Biochemist: The target is insulin receptor substrate 1, an adaptor in insulin signalling, and the binder is a nanobody, numbered sequentially rather than by an antibody scheme.

Target sequence: KEVWQVILKPKGLGQTKNLIGIYRLCLTSKTISFVKLNSEAAAVVLQLMNIRRCGHSENFFFIEVGRSAVTGPGEFWMQVDDSVVAQNMHETILEAMRAMSDAFR

Starting nanobody: QVQLVESGGGLVQAEGSLRLSCLVSGDNFDDYIPGWYRQAPGKQREFVARITISGSLKYADSVRGRFTISKDNSKKTLYLQMGSLQPEDTAVYYCRLPDFDDYWGQGTQVTVSS

Structure prediction before any mutation:
């Protein structure tokens, strides 16, 4: 549904799971996937219901996941092209998380 | 660790051209959003050009149409082709690889005489 190119940083889960470098962040109504630039298969698929929070600062974006996530708890940090992209990602992902939470009720 | 070394600066007459190079040592050059910045005497450092993650080129309005940024990943080198140079372009030019702690080069002086 929505796709952004991001640079996953060696911080948090990026470091501990060796998910570092350029990825496509792919958002659907239920999931966020990280797909390495030169790969067709997702390196990680996160269920939106397992995301605790996300946020941005300047051109950085982060996603915090809870204990039920496939990676276990922690956070992903990533760079995006600029602060406008980071804000767009934040707003779009929050909307998807809210829609998932509302449907779950 | 990453180190950046700029070269190609110098003295040039107005309307002249220069090509700056920035050699990047270390792994993973491909995983950065590289760019050029400059600092004129008595002014703050300002953005000049960068290459986005998707490969798009971004320029400050003051240089658009005159400067061209490019890179060669195999040579780990970032370039800035500067044309139609004016005295206002006189500055120390820096290459940058943004990160949590940014990597900067030492800079190369460009001086444009009238």
């Amino acid at each position: 549904k929505e796709v952004w190119q991001v640079i996953l940083k060696p911080k948090g889960l990026g470091q501990t799971k060796n998910l570092i470098g350029i990825y496509r962040l792919c958002l659907t109504s239920k999931t966020i996937s990280f797909v390495k630039l030169n790969s067709e298969a997702a390196a990680v698929v996160l269920q939106l219901m397992n995301i605790r929070r996300c946020g941005h600062s300047e051109n950085f974006f982060f996603i915090e996941v809870g204990r039920s996530a496939v990676t276990g708890p922690g956070e992903f940090w990533m760079q995006v092209d600029d602060s406008v992209v980071a804000q767009n990602m934040h707003e779009t992902i929050l909307e998807a998380m809210r829609a998932m939470s509302d449907a779950f009720r | 660790q990453v180190q950046l070394v700029e070269s190609g600066g110098g003295l040039v007459q107005a309307e002249g051209s220069l090509r700056l190079s920035c050699l990047v040592s270390g792994d993973n050059f491909d995983d950065y959003i590289p760019g050029w910045y400059r600092q004129a005497p008595g002014k703050q450092r300002e953005f000049v050009a960068r290459i986005t993650i998707s490969g798009s080129l971004k320029y400050a309005d003051s240089v658009r149409g005159r400067f061209t940024i490019s890179k060669d990943n195999s040579k780990k080198t970032l370039y800035l082709q500067m044309g139609s140079l004016q005295p206002e372009d006189t500055a120390v030019y820096y290459c940058r690889l943004p990160d949590f702690d940014d990597y900067w080069g030492q800079g190369t002086q460009v001086t444009v005489s009238s």

Where is the site?

Structural biologist: It spans several strands and their neighbouring loops, mixing hydrophobic, polar and charged side chains. Every structure and binding outcome here is computed, not measured.

Biochemist: One variant changes tyrosine 32 to phenylalanine in CDR1, plus arginine 50 to glutamate, threonine 52 to aspartate and serine 54 to asparagine in CDR2. On the target, the tyrosine grazes Ile7, the arginine bonds to Asp81's backbone and pairs with Asp82, the threonine rests on Asp81, and the serine has a backbone hydrogen bond with Gln5. Tighter or looser?

Structural biologist: Far looser in the prediction, with no reliable pose. New negative charges near the target's aspartates may be repelled, though no single mutation can be blamed.

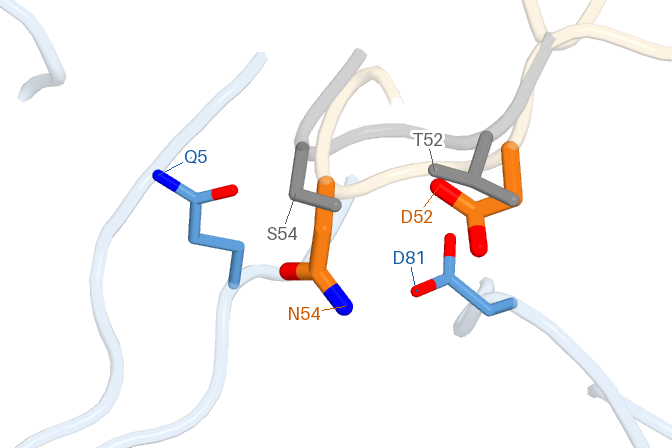
Serine 54 to asparagine and threonine 52 to aspartate, overlaid on the earlier pose, with old side chains gray, new ones orange, and target Gln5 and Asp81 blue. Each close-up shows one of several predicted models, with close polar atoms joined by dashes; the discussion ignores those that don't recur across predictions.

Biochemist: In CDR3, Pro98 only brushes target Gln79. Is the proline 98 to glutamate variant stronger or weaker?

Structural biologist: Stronger, as modelled, and it becomes the current lead. Glu98 hydrogen-bonds to target Asn59 and makes a backbone bond with target Gln79. Binder Asp31 gains a backbone bond with target Lys9, and binder Ile33 meets Gln79, although binder Arg50 loses its salt bridge. Removing the rigid proline may let the loops settle.

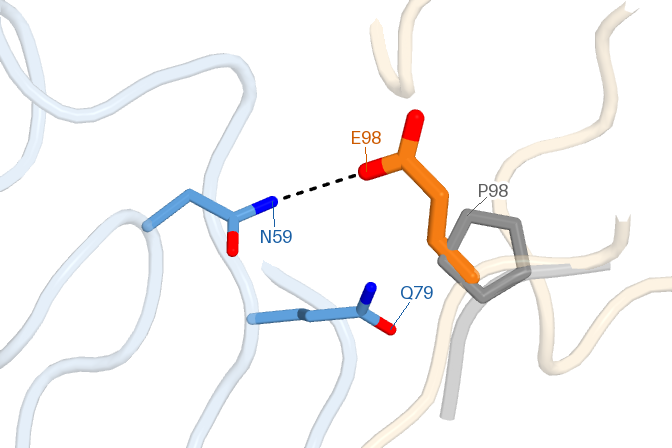
Proline 98 to glutamate, with target Asn59 and Gln79.

Biochemist: Binder Arg50 still bonds to target Asp81's backbone. Does arginine 50 to asparagine leave affinity intact?

Structural biologist: No, predicted affinity drops. Asparagine makes no lasting contact, probably being too short, and a new salt bridge between binder Lys58 and target Asp82 doesn't compensate.

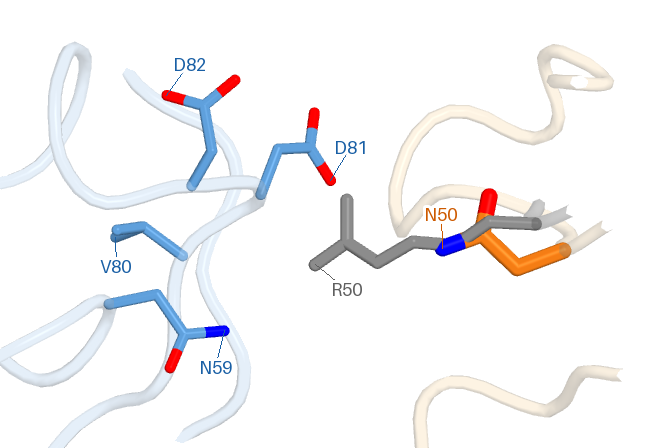
Arginine 50 to asparagine, with target Asp81 and Asp82.

Biochemist: And arginine 50 to lysine, at that same contact: tighter or looser than the current lead?

Structural biologist: Looser, by prediction. Lysine keeps both the charge and the hydrogen bond, so the contacts don't explain it.

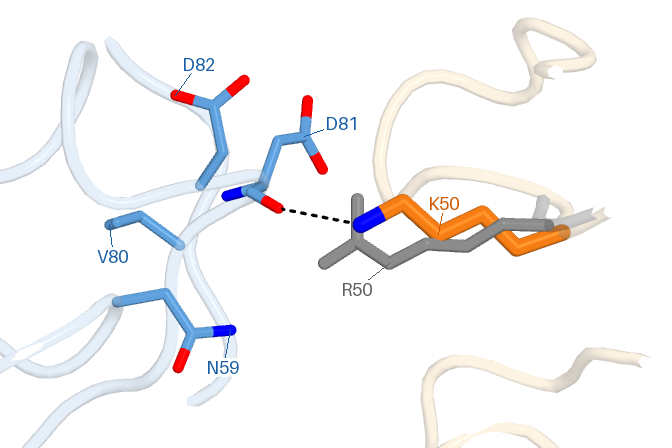
Arginine 50 to lysine, with target Asp81 and Asp82.

Biochemist: CDR3's Asp99 forms a salt bridge with target Lys9. Is aspartate 99 to glutamate stronger or weaker?

Structural biologist: It is predicted to be far weaker, and can't be placed with confidence. The charge is unchanged, so the extra length may be the trouble.

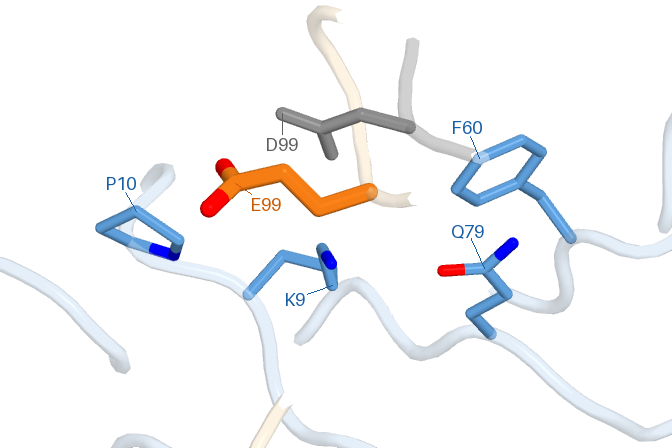
Aspartate 99 to glutamate, with target Lys9, Phe60 and Gln79.

Biochemist: Its neighbour Phe100 lies against target Lys9, Lys11, Phe60 and Trp77. Does affinity survive phenylalanine 100 to methionine?

Structural biologist: Computed affinity falls. Methionine loses Lys9 while keeping the rest. A flat ring probably fits these aromatics and lysine stems better than a flexible chain does.

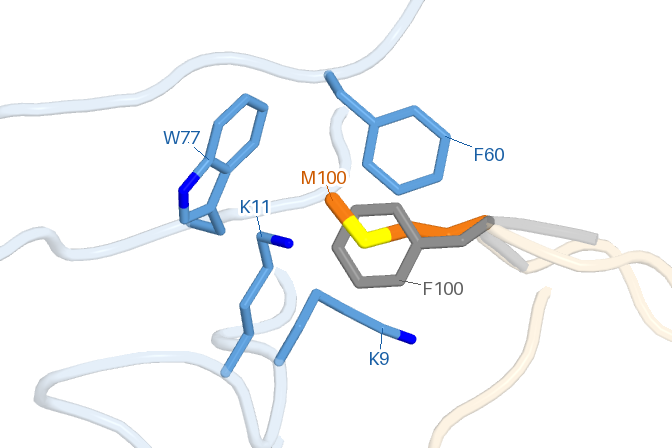
Phenylalanine 100 to methionine, with target Lys9, Lys11, Phe60 and Trp77.

Biochemist: Take threonine 52 to arginine, isoleucine 53 to phenylalanine, aspartate 99 to leucine and phenylalanine 100 to leucine. The isoleucine touches target Gln5, Val6, Ile7 and Val80, with a backbone bond to Asp81; the others sit as described. Tighter or looser?

Structural biologist: Much looser in the model, without a convincing pose. Crowding in CDR2 and lost CDR3 contacts could both contribute.

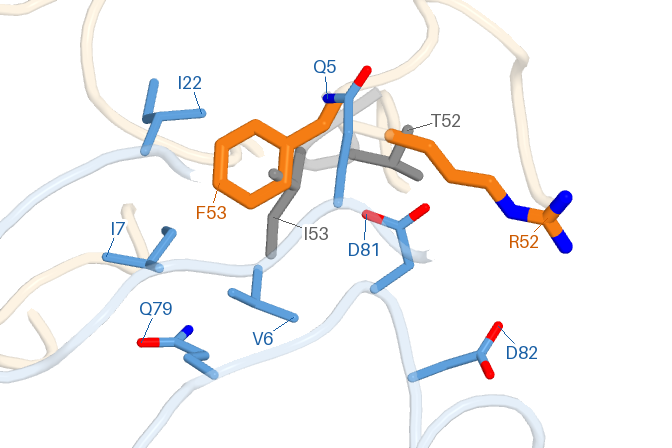
Isoleucine 53 to phenylalanine and threonine 52 to arginine, with target Gln5, Ile7 and Asp81.

Biochemist: CDR1's Asp31 has that backbone bond with target Lys9. Is aspartate 31 to asparagine stronger or weaker?

Structural biologist: Predicted stronger, making it the current lead. The backbone bond stays, while binder Glu98 loses its bond to target Asn59. Neutrality may suit position 31, but the contacts offer no clear reason.

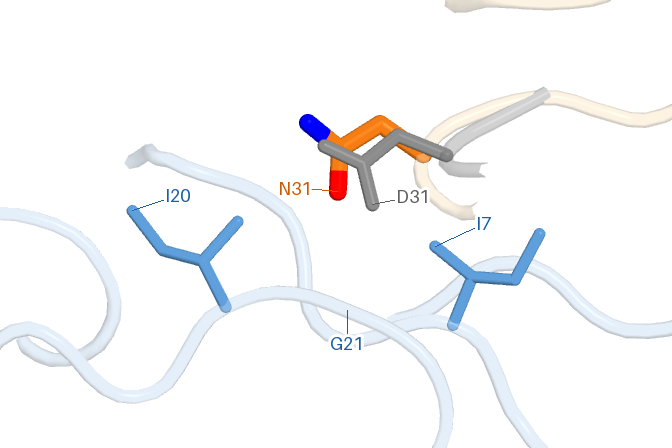
Aspartate 31 to asparagine, with target Ile7, Ile20 and Gly21.

Biochemist: That leaves Glu98 with its backbone bond to target Gln79. Does reverting glutamate 98 to proline leave affinity intact?

Structural biologist: No, modelled affinity drops. Proline keeps that bond and binder Arg50 regains target Asp82, but binder Asn31 loses its bond to target Lys9 and binder Ile33 leaves Gln79. This mirrors the earlier swap, suggesting that position 98 influences how CDR1 sits.

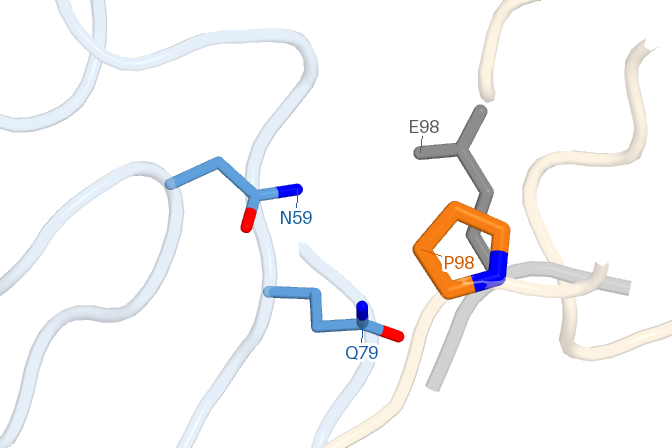
Glutamate 98 to proline, with target Asn59 and Gln79.

Biochemist: Binder Ile53 nestles among target Gln5, Val6, Ile7, Val80 and Asp81. Is isoleucine 53 to aspartate tighter or looser?

Structural biologist: Far looser, the prediction says, and no dependable pose emerges. A carboxylate is probably costly among hydrophobic residues and beside another aspartate.

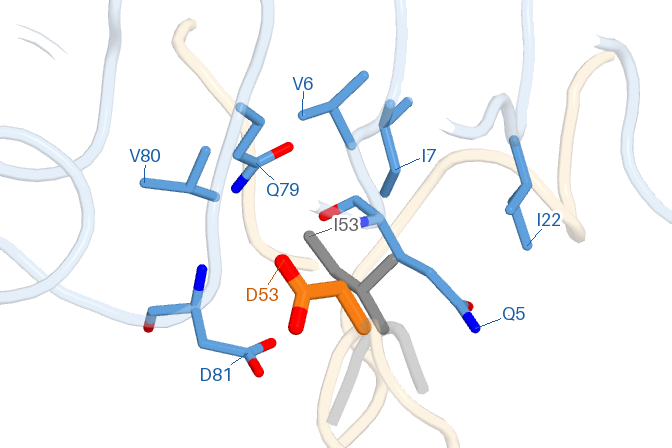
Isoleucine 53 to aspartate, overlaid on the earlier pose, with target Ile7, Val80 and Asp81.

Biochemist: Now aspartate 30 to tryptophan, serine 54 to alanine, aspartate 99 to glutamate and phenylalanine 100 to tyrosine. CDR1's Asp30 leans on target Ile22, the serine skims target Gln5, and the CDR3 pair hold target Lys9 and the aromatic patch. Stronger or weaker?

Structural biologist: Much weaker, as computed, with no trustworthy placement. Glu99 was damaging alone and may suffice to explain this; the others can't be judged separately.

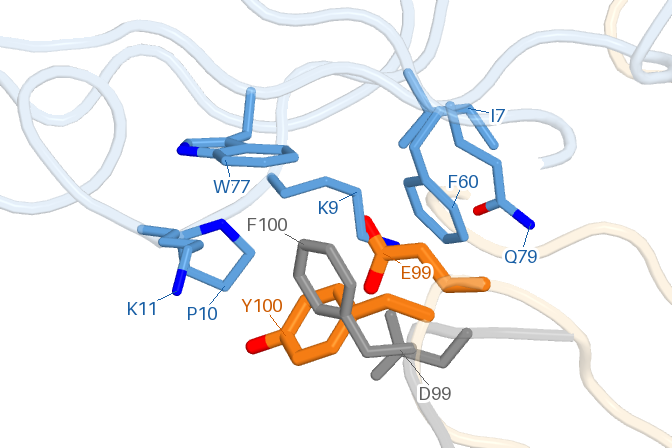
Phenylalanine 100 to tyrosine and aspartate 99 to glutamate, overlaid on the earlier pose, with target Lys9, Phe60 and Trp77.

Biochemist: What about aspartate 30 to threonine, asparagine 31 to phenylalanine, serine 54 to asparagine and aspartate 99 to serine? The originals meet target Ile22, Lys9, Gln5 and Lys9, respectively. Is affinity intact?

Structural biologist: No, predicted affinity falls steeply, and the pose is uncertain. Added bulk at 31 or 54 might interfere, but nothing isolates the cause.

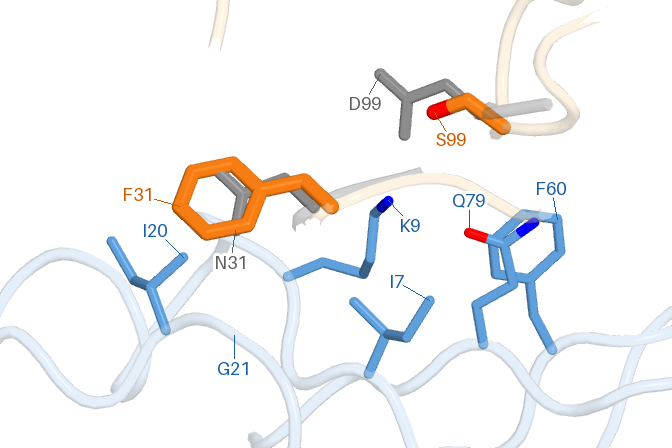
Asparagine 31 to phenylalanine and aspartate 99 to serine, with target Lys9, Ile20 and Gln79.

Biochemist: Binder Tyr32 hardly reaches target Ile7. Is tyrosine 32 to arginine tighter or looser?

Structural biologist: Far looser in the model. Arginine makes the same glancing contact, so the interface doesn't account for it. Perhaps the ring supports CDR1's shape.

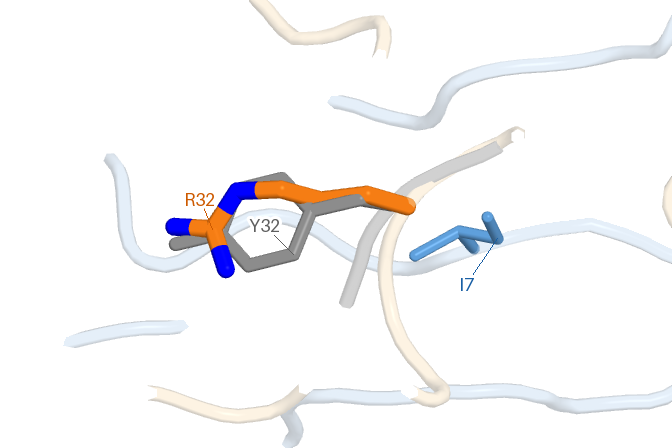
Tyrosine 32 to arginine, with target Ile7.

Biochemist: Back to binder Ile53, against target Gln5, Val6, Ile7, Val80 and Asp81. Is isoleucine 53 to alanine stronger or weaker?

Structural biologist: Stronger by prediction, so this is now the current lead. Alanine still touches Ile7 and Val80, keeps the backbone bond with Asp81 and adds one with Gln5. Binder Thr52 and Ser54 also gain hydrogen bonds to Asp81. The smaller side chain seems to let CDR2 draw closer.

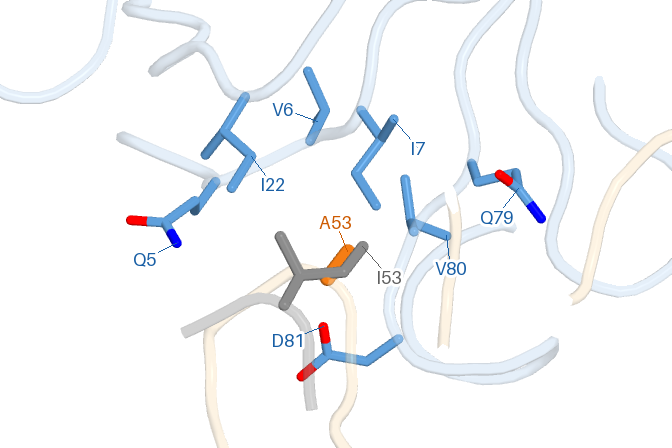
Isoleucine 53 to alanine, with target Gln5, Ile7, Val80 and Asp81.

Biochemist: CDR1's Asn28 has no persistent target contact. Does asparagine 28 to aspartate leave affinity intact?

Structural biologist: Yes, expected affinity is about the same, presumably because aspartate also stays off the interface. The mutation isn't kept.

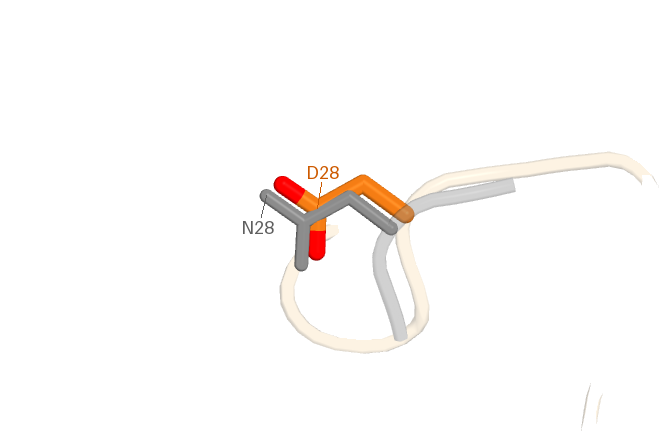
Asparagine 28 to aspartate, with no target residue near enough to draw.

Biochemist: Binder Asp30 rests on target Ile22. Is aspartate 30 to tyrosine tighter or looser?

Structural biologist: Looser, as modelled. Tyrosine only grazes Ile22, and binder Glu98 loses its backbone bond with target Gln79, although binder Ser54 gains one with target Gln5. The ring may nudge the binder aside.

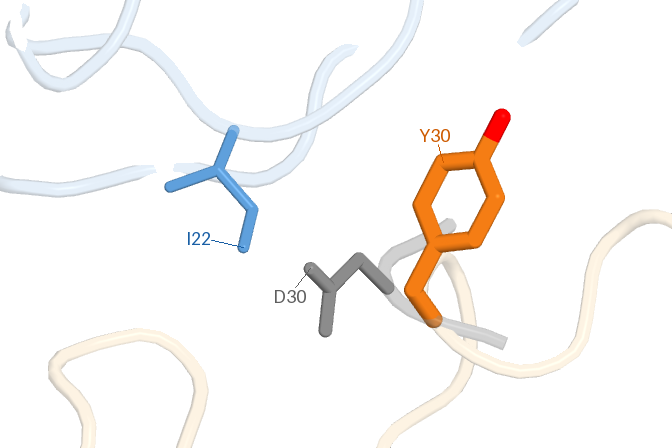
Aspartate 30 to tyrosine, with target Ile22.

Biochemist: Consider arginine 50 to glutamine, threonine 52 to valine, glycine 55 to arginine and glutamate 98 to tyrosine. The first two originals hydrogen-bond to target Asp81, the CDR2 glycine brushes target Gln5, and the glutamate has its backbone bond with target Gln79. Stronger or weaker?

Structural biologist: Far weaker, by prediction. Binder Tyr98 bonds to target Glu58 and Asn59 and lies against Phe60, while binder Arg55 reaches target Ile22. But positions 50 and 52 lose their hydrogen bonds, and binder Asp30 leaves Ile22. Those losses may outweigh the gains.

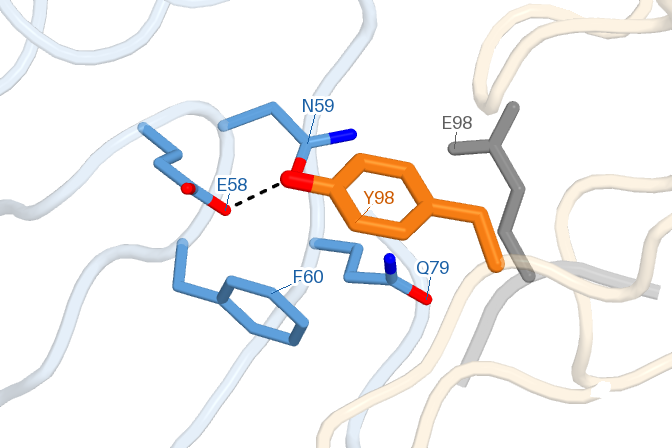
Glutamate 98 to tyrosine, with target Glu58, Asn59, Phe60 and Gln79.

Biochemist: Another variant has phenylalanine 29 to leucine, threonine 52 to serine, aspartate 99 to serine and aspartate 102 to serine. CDR1's Phe29 and CDR3's Asp102 lack stable contacts, Thr52 bonds to target Asp81, and Asp99 pairs with target Lys9. Is affinity unchanged?

Structural biologist: No, predicted affinity actually increases, and it becomes the current lead. Ser52 touches Asp81 without the hydrogen bond, and Ser99 hydrogen-bonds to Lys9, so that salt bridge appears dispensable. Binder Asn31 gains packing with target Ile20, and binder Ser54 and Glu98 gain bonds to target Gln5 and Asn59, respectively. The loops may seat better, but no individual mutation earns the credit.

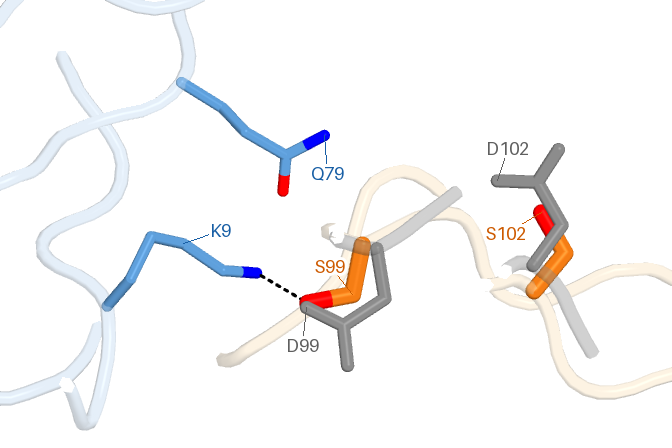
Aspartate 99 to serine and aspartate 102 to serine, with target Lys9 and Gln79.

Biochemist: And asparagine 31 to phenylalanine, isoleucine 33 to alanine, arginine 50 to phenylalanine and phenylalanine 100 to valine? On the target, the asparagine meets Lys9 and Ile20, the isoleucine meets Gln79, the arginine now just skims Asp81, and the phenylalanine covers the aromatic patch. Tighter or looser?

Structural biologist: Far looser in the prediction, with no credible pose. Altering all three loops probably removes too much support.

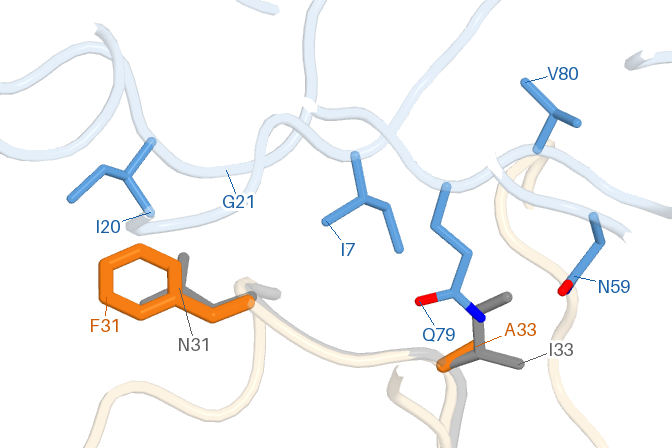
Asparagine 31 to phenylalanine and isoleucine 33 to alanine, with target Ile7, Ile20 and Gln79.

Biochemist: Which design comes out best?

Structural biologist: The current lead, predicted to bind far better than the start, with a confidently modelled interface. It carries Leu29, Asn31, Ser52, Ala53, Glu98, Ser99 and Ser102.

Its sequence: QVQLVESGGGLVQAEGSLRLSCLVSGDNLDNYIPGWYRQAPGKQREFVARISASGSLKYADSVRGRFTISKDNSKKTLYLQMGSLQPEDTAVYYCRLESFDSYWGQGTQVTVSS

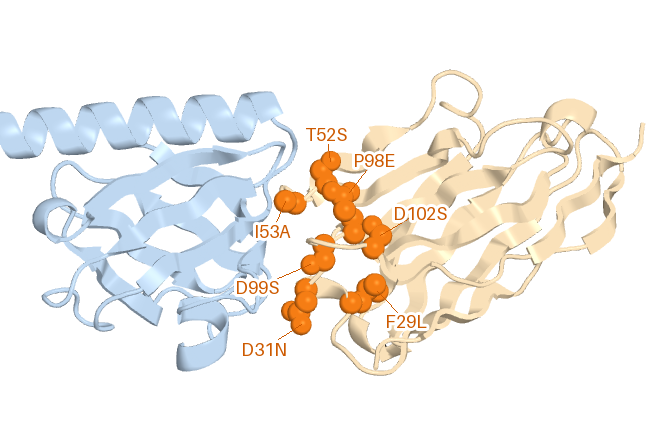
The final complex, with the target pale blue, the binder pale orange and side chains that differ from the start as orange spheres.

Biochemist: So what does this target want from a binder?

Structural biologist: In CDR3, the predictions favor phenylalanine at 100 against target Lys9, Lys11, Phe60 and Trp77, a short polar residue at 99 facing Lys9, and glutamate over proline at 98. In CDR2, they favor alanine at 53 against target Ile7 and Val80, flanked by small hydroxyl-bearing residues, so the loop can bond to target Gln5 and Asp81. In CDR1, they favor Asp30, Asn31 and Ile33, meeting target Ile22, Lys9 and Gln79, respectively.

They also favor keeping binder Tyr32 and Arg50, despite their light contacts. They argue against aspartate at 53, glutamate at 99, arginine at 32 and, less sharply, tyrosine at 30 or methionine at 100.